# Redesigning a minibinder against a 2'-5' RNA ligase

The target is a 2'-5' RNA ligase from an unclassified Chryseobacterium, possibly a single domain of it.

Target sequence: MREFTEKDLYELAEKIEEFKAKNSQAIKQPHITIGYQGDIESTNYANQIANRLTESGNNIESIILFSSGNAEDHYSISSAPDNSILVEIFSEK

Starting minibinder: HTVTLYEVIFQRKGTDELYHYTYLQDGDSILVLSSDPEFGEEDMTEENLREIAANDYRVFVKRRPIEVQ

Predicted starting complex, target first:
Amino acid sequence: MREFTEKDLYELAEKIEEFKAKNSQAIKQPHITIGYQGDIESTNYANQIANRLTESGNNIESIILFSSGNAEDHYSISSAPDNSILVEIFSEK
Amino acid sequence: HTVTLYEVIFQRKGTDELYHYTYLQDGDSILVLSSDPEFGEEDMTEENLREIAANDYRVFVKRRPIEVQ
């Protein structure tokens, strides 16, 4: 089970702010969408992230996201179809 | 008695192409409420959605229960 640490939270928050700054015209919704693959481990990790971001004052929507993304990282940041920030959680291998 | 509403968005990877699919599931019964023509009336099982996601699309799934009489 992956743990989402305080260091991870700091890094994620910086990446979100950087993405907003670079993509201000494309990001039209104030909430953050967390996409996860629905297995028990990824759900737990996604819940940790959602809880920490909510504590920081963010409005969070969660969605199941099936993806074949191979990532050395635990997540990536992009835009969701509704023009919110998407934090895509990759399954742990 | 509860059925499940599924709202599915397919996004072709690397593009802004979106395709919407909305259906109700009651046990093994599926009723398609709306769909873009690209996908037709395929079974919307998790296995099929994961197969689509393994190939050309990101697959976003929202679901919620709806109480019916």

Every structure and outcome here comes from computer prediction, not from experiment.

## The binder's fourth strand and its surroundings

The first candidate is K13M/A53F/R58N. In the starting binder, Lys13 hydrogen-bonds to target Ser68, Ala53 rests against target Phe66, and Arg58 grazes target Leu65, Phe66, Ser78, Ser79, Leu86 and Glu88. The candidate comes out behind in the prediction and has no reliable binding pose. Lost polar groups or crowding by phenylalanine could be responsible.

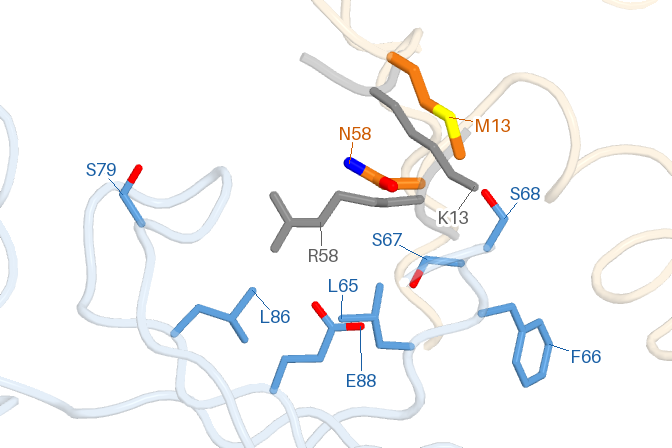
R58N and K13M near target Leu65, Ser68 and Glu88, with old side chains in gray, new ones in orange and target residues in blue. Throughout, dashed lines are the polar contacts of just the one model drawn; only those that persist from model to model count as bonds in the text.

R58S alone shortens that loosely touching arginine. By the model, this design is less likely to bind. Ser58 makes no lasting contact, and binder Arg50 loses its hydrogen bond to the backbone of target Gln37, although binder Lys62 now meets target Glu61. Arginine's reach seems useful even when its contacts are light.

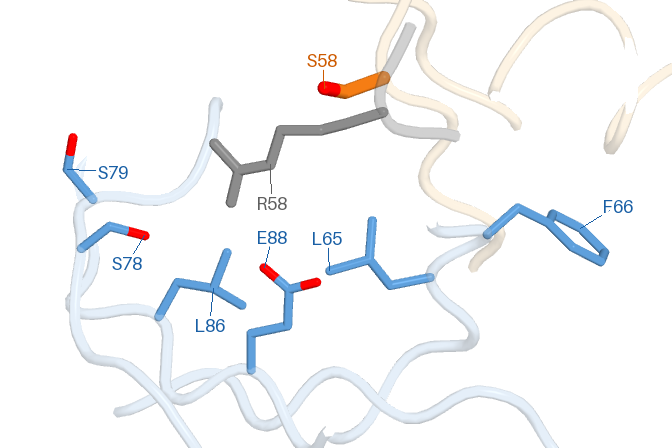
R58S beside target Ser78, Ser79 and Glu88.

L18I/R50Y/F60D alters Leu18, which lies against target Pro81; Arg50, which contacts target Gln37 and Phe66; and Phe60, which nestles among target Ile63, Leu65, Pro81 and Leu86. The set is predicted to be strongly deleterious, and the model cannot place the binder confidently. A charged aspartate in that hydrophobic patch is a likely cause, though it is not tested alone.

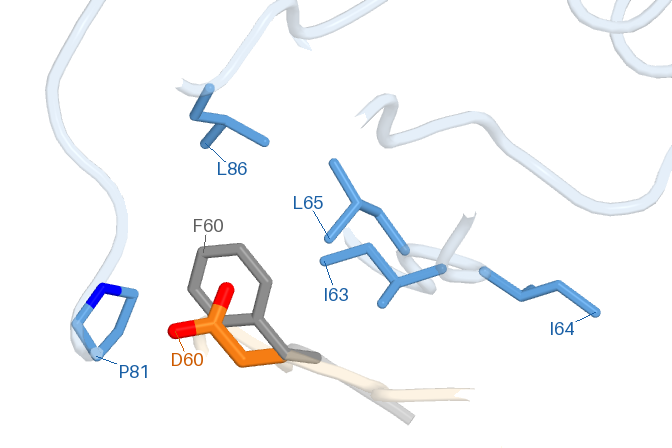
F60D among target Ile63, Leu65, Pro81 and Leu86.

## The binder's helix

In L31R/E46R/L49F, the helix residues Glu46 and Leu49 start out against target Phe66, while Leu31, on the third strand, has no regular target contact. This candidate comes out far ahead in the prediction and becomes the baseline. Arg46 and Phe49 still contact target Phe66, and Arg31 makes no steady contact. Binder Ala53 gains contact with target Ser67, while the hydrogen bonds from binder Lys13 and Arg50 disappear. Aromatic packing at 49 may contribute, as may added positive charge against an acidic target.

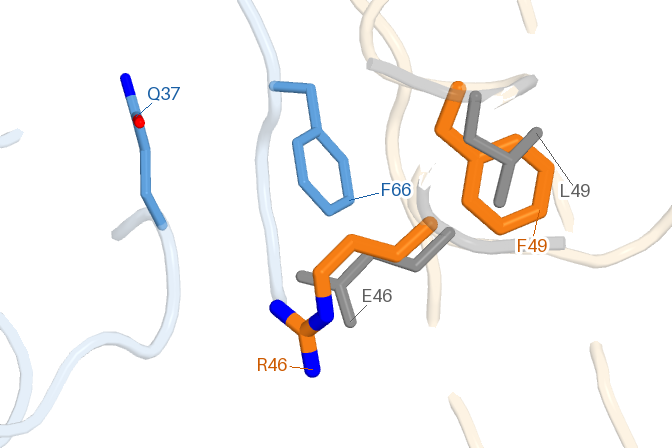
E46R and L49F with target Gln37 and Phe66.

N48G removes a helix side chain that has no consistent contact with the target. The substitution is predicted to be beneficial and is carried forward. Gly48 makes no such contact either, and glycine usually destabilizes helices, so the gain is unexplained.

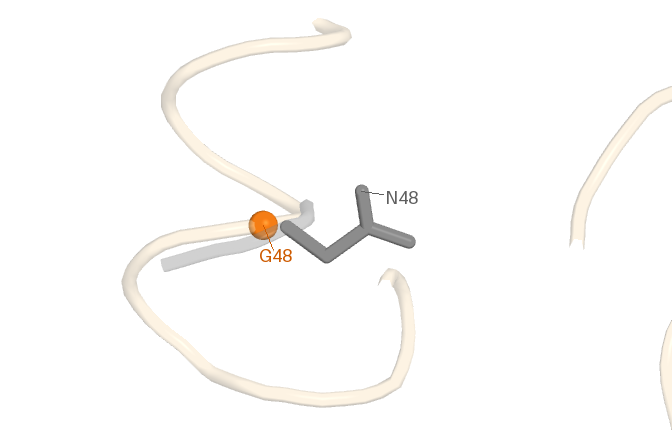
N48G, with no target residue near enough to draw.

## Strand packing and polar contacts

I9P/R46S/F60W changes Ile9, which brushes target Pro81; Arg46, now touching target Phe66 and hydrogen-bonding to the backbone of target Gln37; and Phe60 in its hydrophobic patch. The model finds this candidate much less likely to bind and docks it differently. Pro9 loses contact, and Ser46 hydrogen-bonds to target Asn83. Trp60 lies against target Thr33, Ile63, Ala80 and Pro81, pairing its backbone with target Ile64 and Phe66. The larger ring may shift the strand pairing, and proline may distort the binder's first strand.

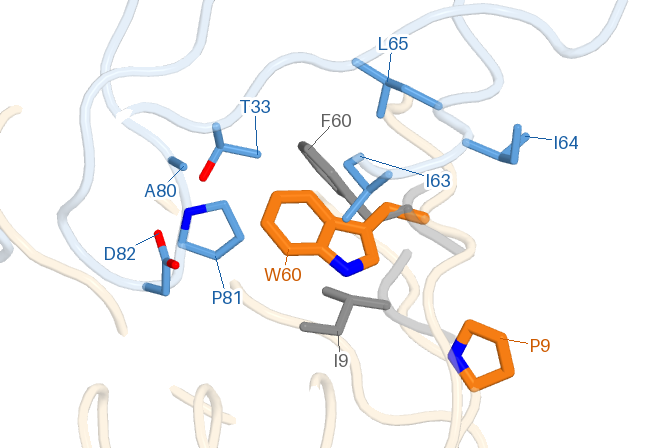
F60W and I9P near target Thr33, Ile63, Ala80 and Pro81.

Y21W/E47D/K62R combines two positions lacking steady target contact with Lys62, which in the baseline forms a salt bridge with target Glu61 and leans on target Ile63. The combination comes out ahead in the prediction and becomes the baseline. Arg62 keeps both interactions, Trp21 and Asp47 add none, and binder Arg46 loses its bond to target Gln37. Arginine may engage the carboxylate better, but no single substitution can be credited.

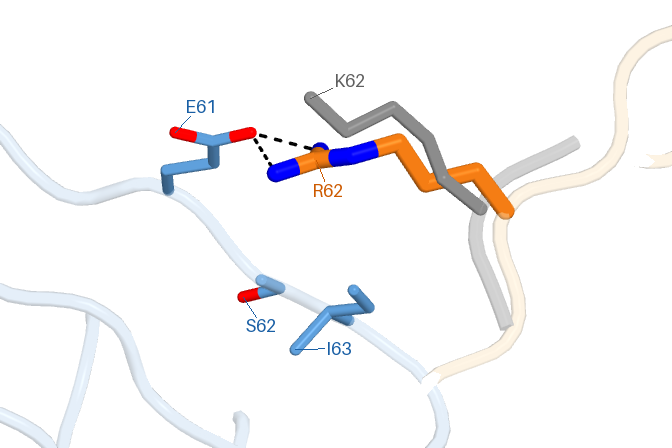
K62R beside target Glu61 and Ile63.

Next comes K13R/R58L/V59I. In the baseline, Lys13 hydrogen-bonds to the side chain and backbone of target Ser68, and Arg58 to target Ser78 and the backbone of target Ser79. Val59 pairs its backbone with target Phe66 and touches the ring. The candidate falls far behind in the prediction, with no dependable pose. Leucine cannot supply arginine's hydrogen bonds, which may explain part of the loss.

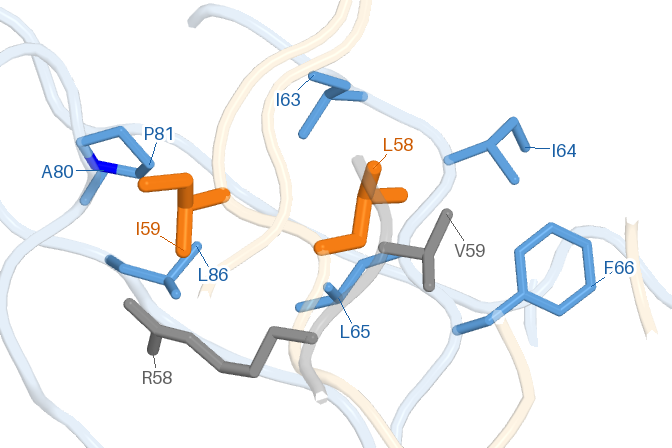
R58L and V59I laid onto the baseline pose, near target Leu65, Phe66 and Leu86.

## Around target Phe66 and Glu61

A53I/A54S/R62W replaces Ala53, which sits against target Phe66 and Ser67 and hydrogen-bonds through its backbone to target Ser68; Ala54, which skims that same Ser68; and Arg62, the partner of target Glu61. These substitutions are predicted to be highly deleterious, and the pose becomes uncertain. Tryptophan cannot form the salt bridge, and isoleucine may be too bulky.

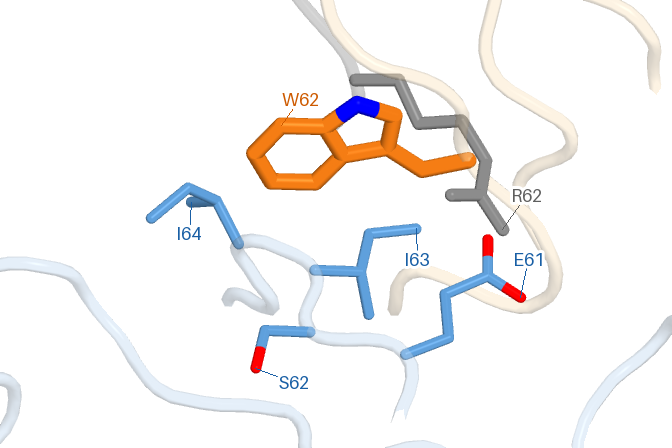
R62W laid onto the baseline pose, beside target Glu61 and Ile63.

F49L restores the original leucine where Phe49 meets target Phe66. Binding becomes less likely, by the model. Leu49 still touches the target's ring, so the larger aromatic surface probably packs better. This supports a share for L49F in the earlier gain.

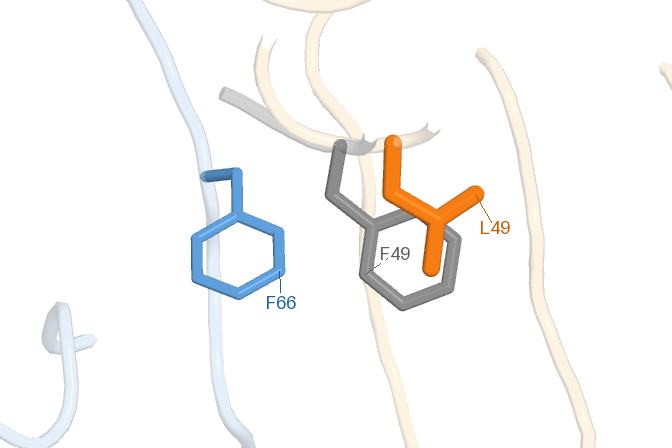
F49L against target Phe66.

A53I now appears alone, enlarging the alanine next to target Phe66, Ser67 and Ser68. It comes out far behind in the prediction, without a credible pose. The helix probably approaches too closely here to admit a branched side chain, which could also account for the result of A53I/A54S/R62W.

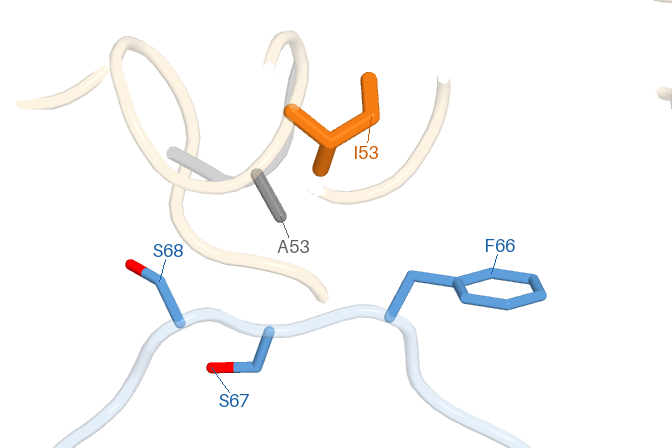
A53I beside target Phe66, Ser67 and Ser68.

L18F/F49P/R62Q changes the side chains facing target Pro81, Phe66 and Glu61, respectively. By the model, this candidate is far less likely to bind. Phe18 keeps its contact, but Pro49 hardly reaches target Phe66, and binder Arg46 loses touch with that ring. Gln62 retains target Ile63 but not the salt bridge. Proline may disrupt the helix, compounding the lost charge pair.

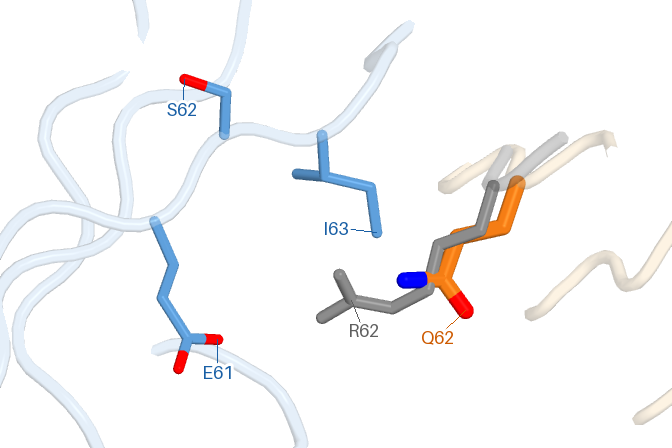
R62Q beside target Glu61 and Ile63.

## Along the paired strands

A53V/R58Q/V61G alters the close-fitting Ala53, the hydrogen-bonding Arg58, and Val61, which pairs its backbone with target Ile64 and contacts both that side chain and target Phe66. The prediction puts it far behind, with no trustworthy pose. Glycine removes packing and may loosen the strand, while valine at 53 may crowd the target as isoleucine seems to.

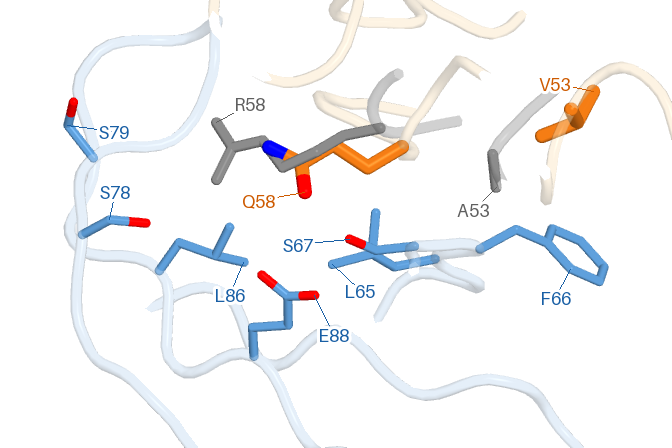
R58Q and A53V laid onto the baseline pose, near target Phe66, Ser67, Ser78 and Ser79.

In F49Y/Y57K/R58K, the outgoing residues are Phe49 on target Phe66, Tyr57 in glancing contact with target Phe66 and Ser67, and Arg58 bonded to target Ser78 and Ser79. The set is predicted to be very deleterious, and no pose is convincing. Lysine keeps the charge at 58 but may not reproduce arginine's hydrogen bonds; the other substitutions could matter as much.

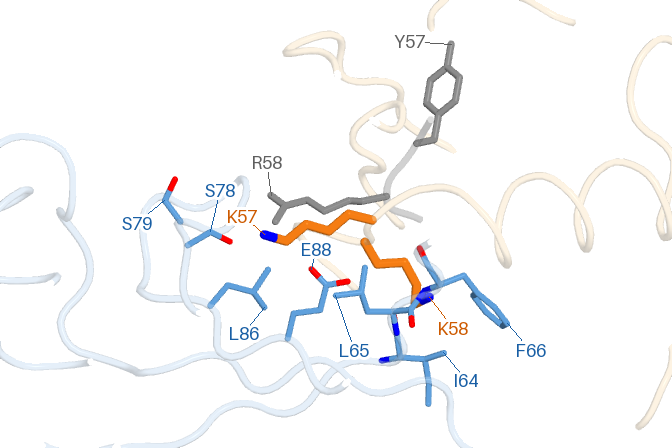
R58K and Y57K laid onto the baseline pose, near target Phe66, Ser78 and Ser79.

L18F/Y57D/R62Y replaces Leu18 beside target Pro81, the lightly touching Tyr57, and Arg62 opposite target Glu61. The model rates it much less likely to bind and cannot settle on a pose. Tyrosine forfeits the salt bridge, and aspartate is poorly suited to a strand, so either may contribute.

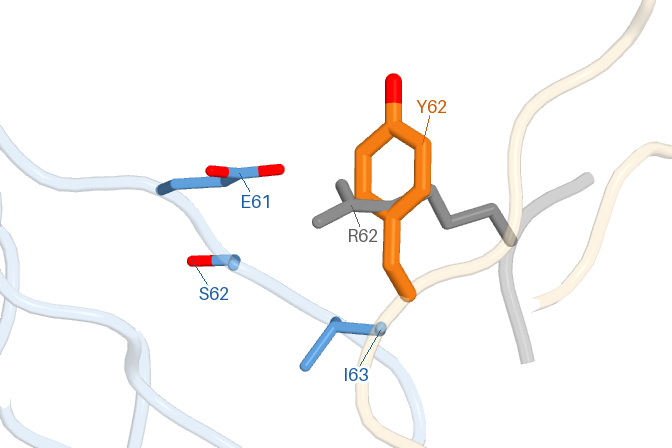
R62Y laid onto the baseline pose, beside target Glu61 and Ile63.

F49V puts a small, branched side chain where Phe49 contacts target Phe66. It comes out far behind in the prediction. Val49 still touches the ring, but binder Arg46 and Val59 no longer do, and new contacts from binder Arg58 to target Leu65 and Glu88, the latter a salt bridge, do not compensate. Position 49 apparently needs enough bulk to hold this cluster together.

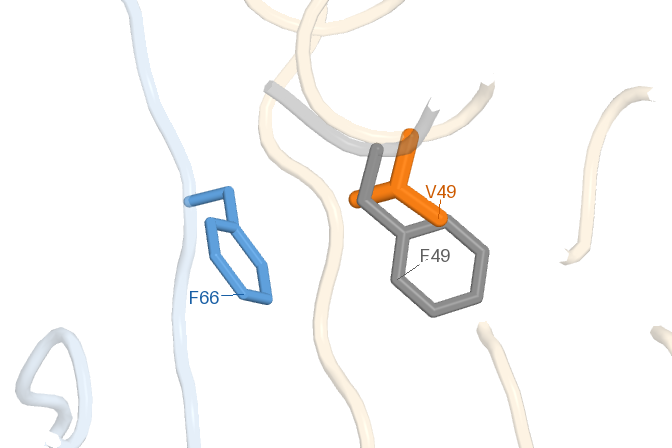
F49V against target Phe66.

## What this target wants from a binder

The best design carries Y21W/L31R/E46R/E47D/N48G/L49F/K62R. It has a confidently modelled interface and is predicted to be far more likely to bind than the starting design.

Best design: HTVTLYEVIFQRKGTDELYHWTYLQDGDSIRVLSSDPEFGEEDMTRDGFREIAANDYRVFVRRRPIEVQ

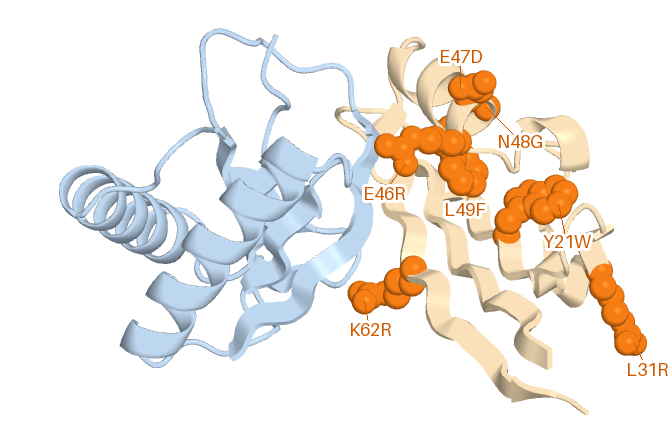
The final complex, with the target pale blue, the binder pale orange and side chains that differ from the start as orange spheres.

The predictions favor a binder strand that pairs with the target's, through the backbones of Val59 and Val61 at target Phe66 and Ile64. Between those valines, Phe60 covers target Ile63, Leu65, Pro81 and Leu86, with binder Ile9 and Leu18 also against that proline.

Binder Arg46, Phe49, Arg50 and Ala53 gather around target Phe66. Single substitutions favor phenylalanine over leucine, and especially over valine, at 49, and alanine over isoleucine at 53. At the edges, the favored design has Arg58 hydrogen-bonding to target Ser78 and Ser79, Lys13 to target Ser68, and a positive side chain at 62 facing target Glu61.

The predictions argue against bulk at 53 and shorter side chains at 49 or 58. With less certainty, because these were only tried in combination, they also disfavor aspartate or tryptophan at 60, neutral residues at 62, glycine at 61, and proline in the contacting strand or helix positions 9 and 49.